# Minibinder design against a DUF2283 domain-containing protein

The target was a DUF2283 domain-containing protein from Candidatus Lokiarchaeota archaeon.

Target sequence: MIAVEKRKEELDFNFKFKTYSNGQLAVFLRDNNGFPIAEISIRDDNVDMNIDEFIFKDYSENITLAEMLYDSNLIKSSNRFVLIGKHLCPICQIVT

Starting binder: MSARRRRRRGGEYIFEIESPEERRRAEEHIREVVRRAEPGVSAEELFEAVEEFLDREAIARALQ

Backbone model:
């Protein structure tokens, strides 16, 4: 039987910050070897945000990851939301 | 029969949502609007539907 708890204790990712072509903050997760895990931000050319803010893609493929990030207090959420397609996504910051 | 709000300038498409429960209800409303309108709903129509929903929620809170 494979030991399941290793994933939990290795603390499995680092944030990688980039910039979309419209100047908005792009936030990625990478594993400890530098391989991509997820893109957790989404751009919206119609939205004006502070330089340290991003729209948190907390739906679809990121649902489970988003729950983990919310529970870990690594993301500071707000009461401000952006309609992305048919989803309301919060504007967030990474806790540093 | 709500009066239509004027168009916003680009970059001002942000909603204030008071709680996770209100977010959930708003998203359910969005899904209902999309379901009824398939495939013809536009981003602007969805934006307006969210505005109307949240305005009604605010009025209901103020009256209760």
């Amino acid at each position: 039987m494979i030991a399941v708890e290793k994933r939990k204790e290795e603390l499995d990712f680092n944030f990688k910050f980039k910039t979309y072509s419209n100047g908005q903050l792009a936030v990625f997760l990478r594993d400890n070897n530098g391989f991509p895990i997820a893109e957790i931000s989404i751009r919206d050319d119609n939205v004006d945000m502070n330089i340290d803010e991003f729209i948190f893609k907390d739906y679809s493929e990121n649902i489970t990851l988003a729950e983990m990030l919310y529970d870990s207090n690594l993301i500071k959420s707000s009461n401000r939301f952006v309609l992305i397609g048919k989803h309301l996504c919060p504007i967030c910051q990474i806790v540093t | 029969m709500s009066a239509r709000r004027r168009r916003r300038r680009g970059g001002e498409y942000i909603f204030e949502i008071e709680s996770p429960e209100e977010r959930r209800r708003a998203e359910e409303h969005i899904r209902e609007v999309v379901r009824r309108a398939e495939p013809g709903v536009s981003a602007e129509e969805l934006f307006e539907a969210v505005e109307e929903f949240l305005d009604r929620e605010a009025i209901a809170r103020a009256l209760q």

All structures and binding outcomes here were predicted by computation, and none was measured.

## Step 1: F15L and I30E

F15L and I30E, applied to the starting design, yielded a far looser predicted binder, so the start remained the current lead. Binder Phe15 had formed a backbone hydrogen bond with target Phe81, while Ile30, in the binder's first helix, had rested against target Lys86 and Leu88. The variant could not be placed reliably. A charge against that leucine may have been costly, but the mutations were not separated.

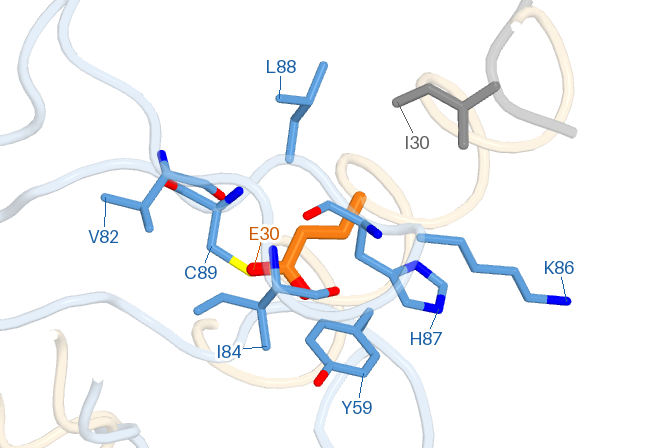
I30E overlaid on the earlier pose, with the old side chain gray, the new one orange and target residues, including Lys86 and Leu88, blue. These views use one predicted model apiece and draw its polar contacts as dashes; only those that persist from model to model count as bonds in the text.

## Step 2: E16D and A26V

In the E16D/A26V variant, predicted recognition of the target was poorer than in the current lead, and both mutations were dropped. On the binder's strand, Asp16 grazed target Asn79, as Glu16 had, and also Arg80. Binder Val26 packed more fully than alanine against target Leu88, and binder Leu46 gained contact with target Leu83. These added contacts did not explain the decline.

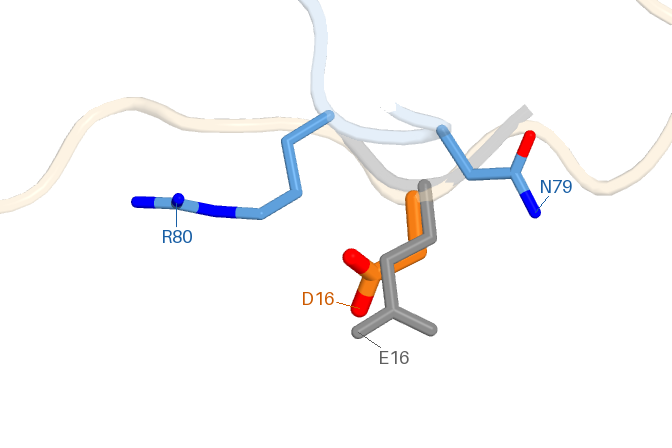
E16D beside target Asn79 and Arg80.

## Step 3: G11A and E12P

G11A with E12P was expected to leave the complex about as strong as before, and the pair was not kept. Binder loop position 11 lost its backbone hydrogen bond to target Asn46, while binder Pro12 only brushed target Asn46, Val47 and Asp48. That hydrogen bond therefore seemed dispensable in this setting.

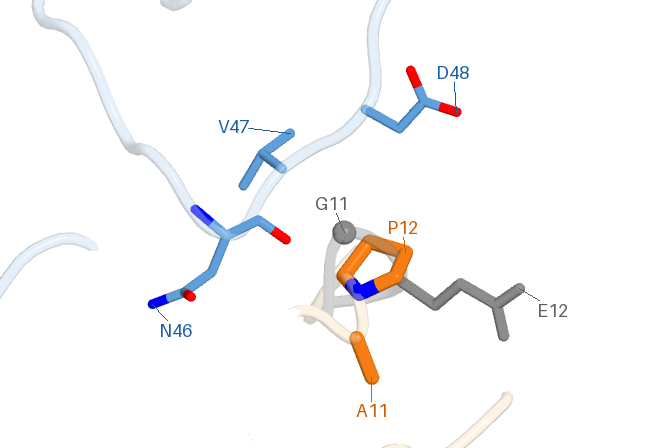
G11A and E12P with target Asn46, Val47 and Asp48.

## Step 4: S2A and V34I

S2A with V34I was likely a wash, and the current lead stood. Binder position 2 had no lasting contact with the target in either form. In the binder's first helix, the larger Ile34 settled against target Lys86, which valine had scarcely reached, but the extra packing brought no evident benefit.

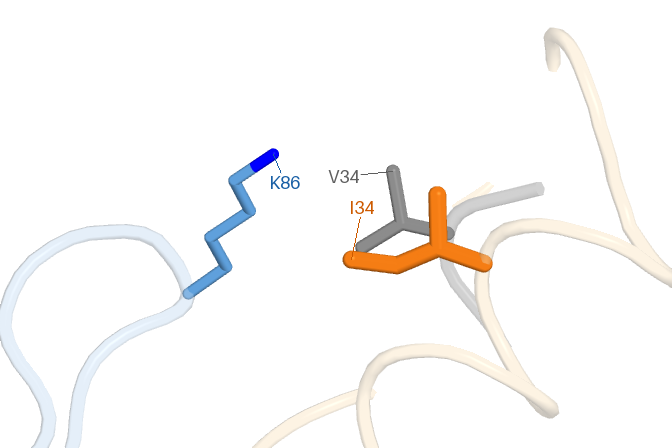
V34I beside target Lys86.

## Step 5: F15W and E16G

F15W and E16G yielded a looser modelled binder and were discarded. Binder Trp15 kept the backbone bond to target Phe81, and both it and binder Val50 gained packing against target Leu83. Binder Gly16 still skimmed target Asn79. Glycine may have made the strand too flexible, or the bulky indole may have fitted poorly despite its added contact.

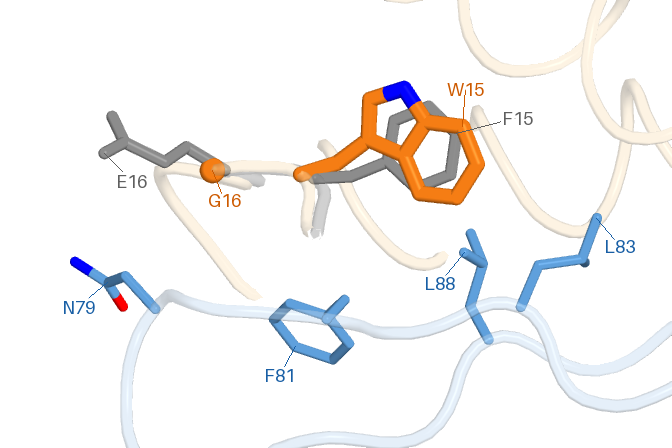
F15W and E16G with target Asn79, Phe81, Leu83 and Leu88.

## Step 6: E16N and E27H

In the E16N/E27H variant, computed recognition was far poorer than in the current lead, which was retained. Binder Glu27 had lain against target Leu88, whereas binder Glu16 had hardly met target Asn79. No dependable binding arrangement emerged, so the loss could not be traced to either mutation.

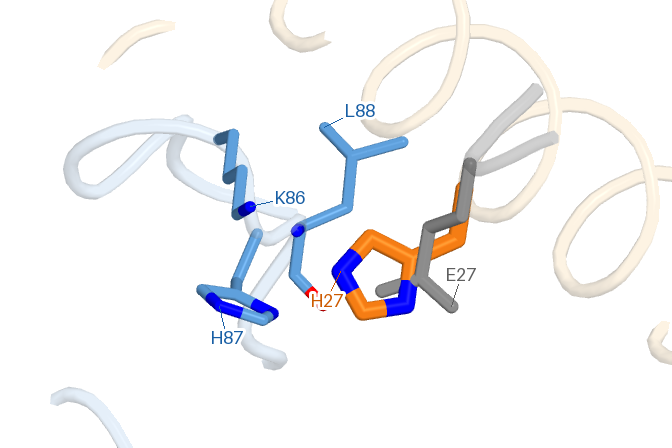
E27H overlaid on the earlier pose, near target Lys86, His87 and Leu88.

## Step 7: F15V and F47H

F15V with F47H was expected to weaken the complex greatly and was rejected. Binder Phe15 had paired with the backbone of target Phe81, and Phe47, in the binder's second helix, had lightly touched target Leu83. The variant's placement was uncertain. Exchanging these phenylalanines for a smaller and a more polar residue may have eroded hydrophobic support for the binder's strand.

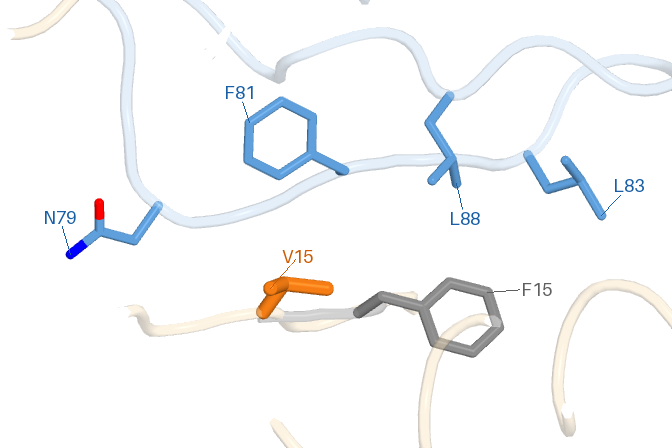
F15V with target Asn79, Phe81, Leu83 and Leu88.

## Step 8: E16I, R23Y and F47M

E16I, R23Y and F47M together were likely a large setback, and none was kept. Binder Arg23 had formed a salt bridge with target Asp58, packed against Phe81 and hydrogen-bonded to the Leu88 backbone. Tyrosine preserved only the packing, and binder Ile17 lost its contact with target Leu88.

Binder Ile16 and Met47 gained packing against target Arg80 and Leu83, respectively. This apparently could not make up for losing the arginine's polar interactions, although no mutation was tested alone.

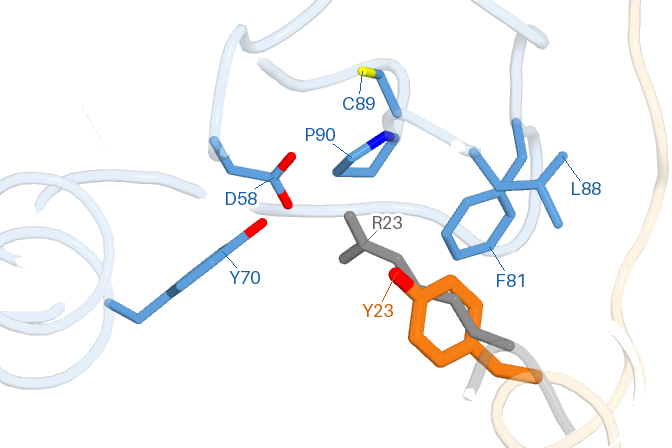
R23Y among target Asp58, Tyr70, Phe81 and Leu88.

## Step 9: R35E, V41A and A43Q

R35E, V41A and A43Q yielded a tighter predicted binder, which became the current lead. None of these binder positions had engaged the target consistently, and positions 35 and 41 still did not. Gln43, in the binder's second helix, now lay against target Gly85 and hydrogen-bonded to its backbone.

Glycine leaves its backbone accessible, which suits a long side chain ending in an amide. This contact was the most plausible source of the gain, though the other mutations could have helped indirectly.

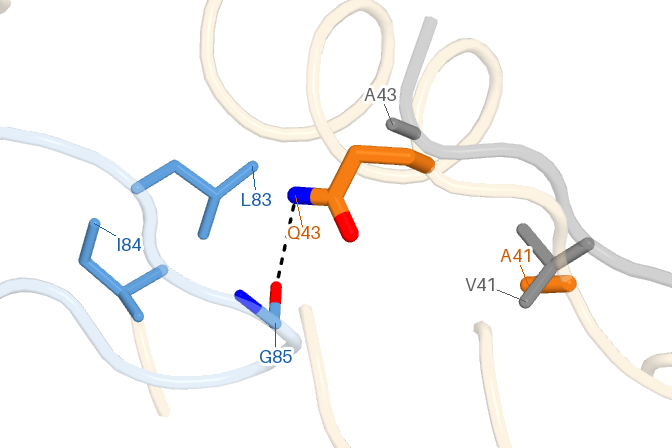
A43Q and V41A with target Leu83, Ile84 and Gly85.

## Step 10: R6L and F15Y

In the R6L/F15Y variant, predicted recognition was poorer than in the current lead, so neither mutation advanced. Binder position 6 made no persistent contact before or after, and binder Tyr15 kept the backbone bond to target Phe81. The contacts offered no explanation, though the added hydroxyl may have been unwelcome in nonpolar surroundings.

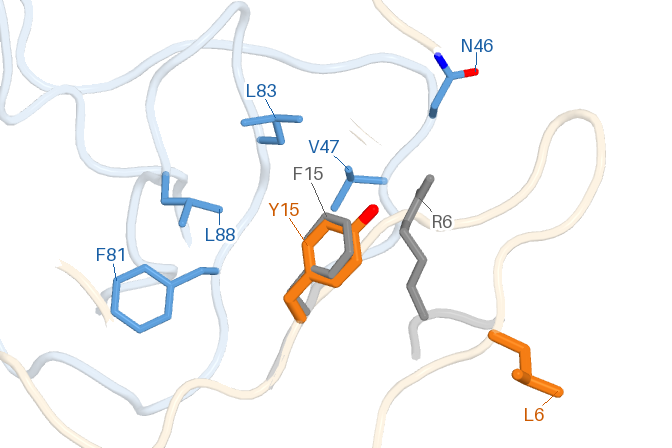
F15Y and R6L with target Asn46, Val47, Phe81, Leu83 and Leu88.

## Step 11: R23Y and E27D

R23Y with E27D was expected to weaken the complex and was set aside. Binder Tyr23 packed against target Phe81 and Leu88 and kept the hydrogen bond to the latter's backbone, but a neutral ring could not replace the salt bridge to Asp58.

In the current lead, binder Glu27 had both touched target Leu88 and bonded to its backbone. The shorter aspartate did neither, and binder Ile17 also lost that leucine. Lost charge and lost reach may both have contributed.

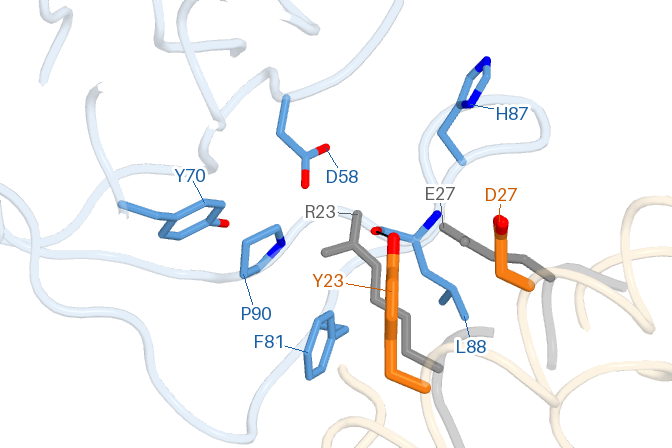
R23Y and E27D with target Asp58, Phe81 and Leu88.

## Step 12: F15S and Q43E

F15S with Q43E was likely a severe setback, leaving the current lead in place. Binder Phe15 and Gln43 had bonded to the backbones of target Phe81 and Gly85, respectively, but the variant had no reliable docked position. Serine removed hydrophobic bulk, and glutamate cannot donate a hydrogen bond as glutamine does, so either change could have been responsible.

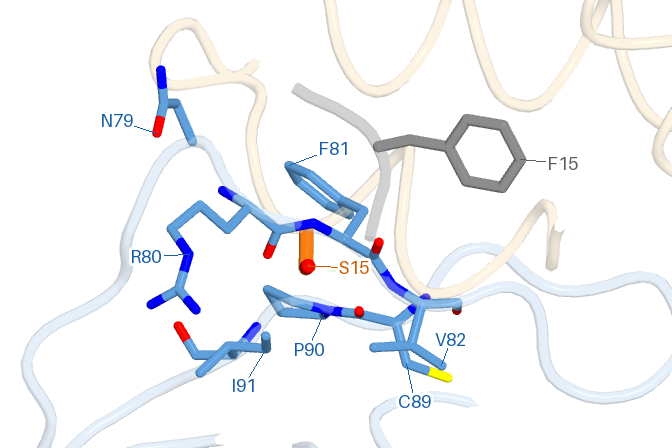
F15S overlaid on the earlier pose, with target Arg80, Phe81 and Val82.

## Step 13: Y13R, E27F and Q43R

Y13R, E27F and Q43R yielded a much looser computed binder and were not adopted. Binder Tyr13, Glu27 and Gln43 had engaged target Asn46, Leu88 and Gly85, respectively. Only glancing contacts replaced these: binder Arg13 with target Phe81 through Leu83, binder Phe27 with target His87, and binder Arg43 with target Leu83. Losing the hydrogen bonds from positions 27 and 43 to the target backbone probably contributed.

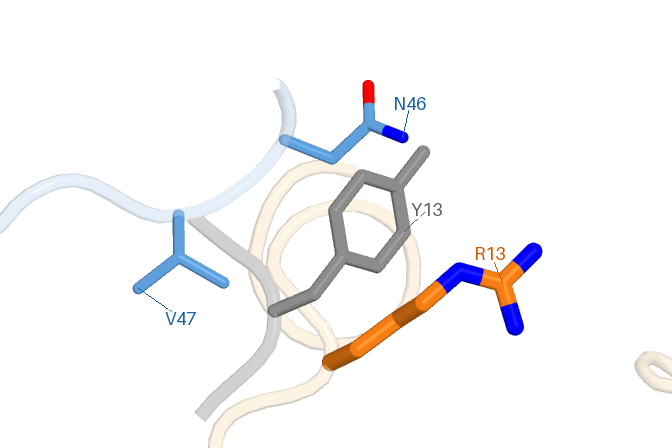
Y13R with target Asn46 and Val47.

## Step 14: R23V and Q43M

In the R23V/Q43M variant, modelled recognition was poorer than in the current lead, which stayed unchanged. Binder Val23 sat against target Phe81 and Leu88, and binder Met43 against target Leu83, but the salt bridge and hydrogen bonds from these positions were gone. Binder Ile17 and Leu46 also lost their respective packing on target Leu88 and Lys86. Nonpolar contact appeared to be a poor substitute for the polar links.

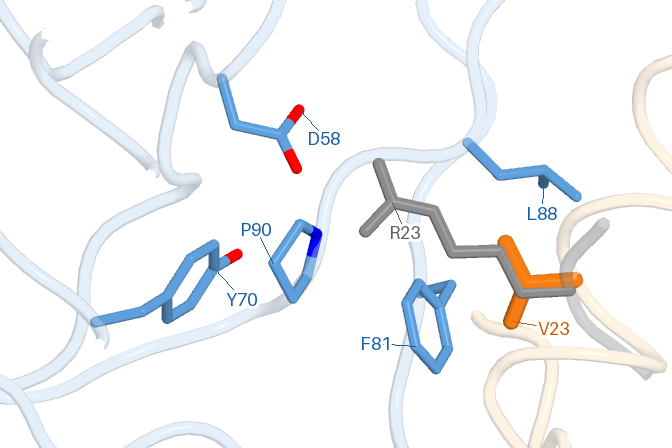
R23V among target Asp58, Tyr70, Phe81 and Leu88.

## Step 15: I14E, A26G and Q43E

I14E, A26G and Q43E were expected to weaken the complex sharply, and all were dropped. Binder Ile14 had nestled among target Val47, Arg80 and Ile91, binder Ala26 had grazed target Leu88, and binder Gln43 had bonded to target Gly85. The variant's orientation was unresolved. Possible causes included a charge in a largely nonpolar patch, a helix loosened by glycine and the missing amide donor.

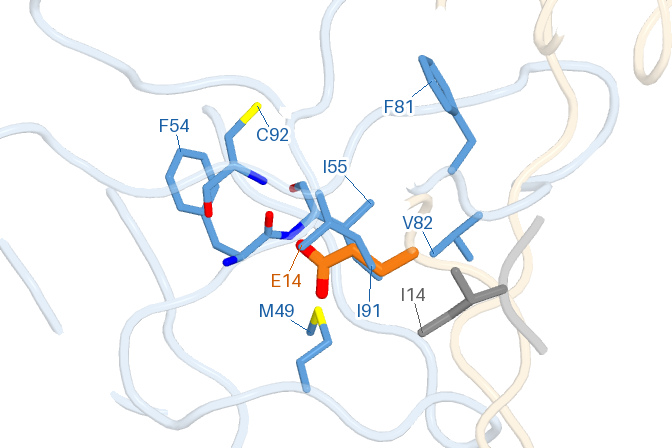
I14E overlaid on the earlier pose, with target Phe54, Val82 and Ile91.

## Step 16: F15V, I17Y and Q43L

F15V, I17Y and Q43L were likely a major setback and were not carried forward. Binder Phe15 and Ile17 had paired with the target backbone at Phe81 and Asn79, with the isoleucine side chain against target Phe81 and Leu88. No trustworthy complex was predicted. Valine may have been too small or tyrosine too large, and leucine could not reproduce binder Gln43's hydrogen bond to target Gly85.

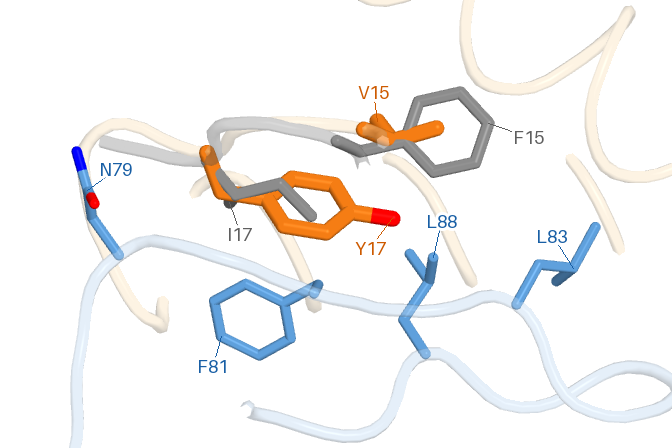
I17Y and F15V overlaid on the earlier pose, with target Asn79, Phe81 and Leu88.

## Step 17: G10E and F15L

G10E and F15L yielded a tighter predicted binder, which became the current lead. Binder Leu15 kept the backbone bond to target Phe81, and binder Glu10 brushed target Asn46, where glycine had made no stable contact. Nearby, binder Arg9 now packed against target Asn46 and bonded to its backbone, and binder Tyr13 gained a backbone hydrogen bond with target Leu83.

In exchange, binder Ile14 lost packing on target Arg80 and Ile91, as did binder Glu27 on target Leu88. Longer strand pairing and a better anchored loop may have outweighed those losses, though neither mutation could be credited alone. Leucine's acceptance here suggested that I30E had been the main liability in step 1.

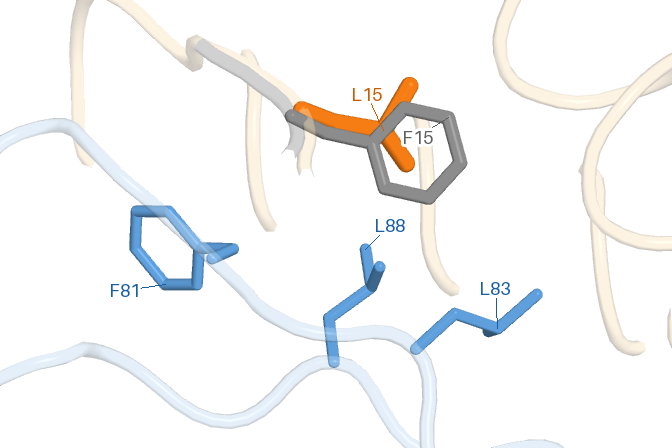
F15L with target Phe81, Leu83 and Leu88.

## The resulting design

The best design came from step 17 and carried G10E, F15L, R35E, V41A and A43Q. It was predicted to bind far better than the start, with a confidently modelled interface.

Final binder: MSARRRRRREGEYILEIESPEERRRAEEHIREVVERAEPGASQEELFEAVEEFLDREAIARALQ

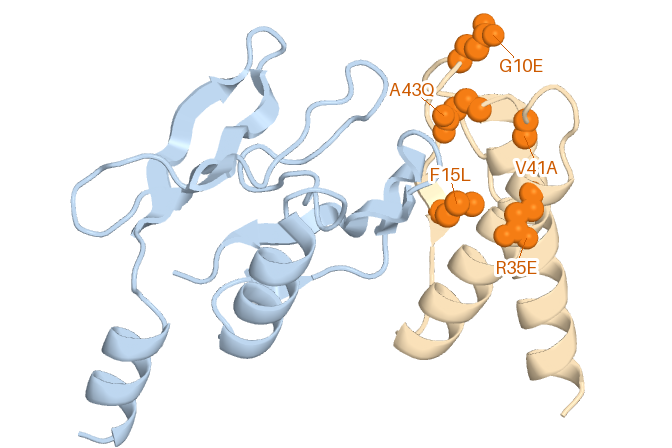
The whole final complex, with the target pale blue, the binder pale orange and side chains that differ from the start as orange spheres.

## What the predictions favored

The predictions favored backbone pairing of binder Tyr13, Leu15 and Ile17 with target Leu83, Phe81 and Asn79. Leucine or phenylalanine suited binder position 15. Hydrophobic side chains surrounded this pairing: binder Ile14 on target Val47, Ile17 on target Phe81, Ile30 on target Lys86 and Leu88, Leu46 on target Lys86, and Phe47 on target Leu83.

Long polar side chains supplied the other anchors. Arginine was favored at binder position 23, where it finally combined a salt bridge to target Asp58, hydrogen bonds to target Tyr70 and Leu88, and packing on target Phe81. Glutamine was favored at binder position 43, bonding to the target backbone at Leu83 and Gly85, while binder Arg9 held target Asn46.

The predictions disfavored variants that replaced binder Arg23, Glu27 or Gln43, put a charge at position 14 or 30, or placed valine, serine, tyrosine or tryptophan at position 15. Added packing did not rescue designs that gave up polar anchors. Because every step combined mutations, these preferences for individual positions remained inferences.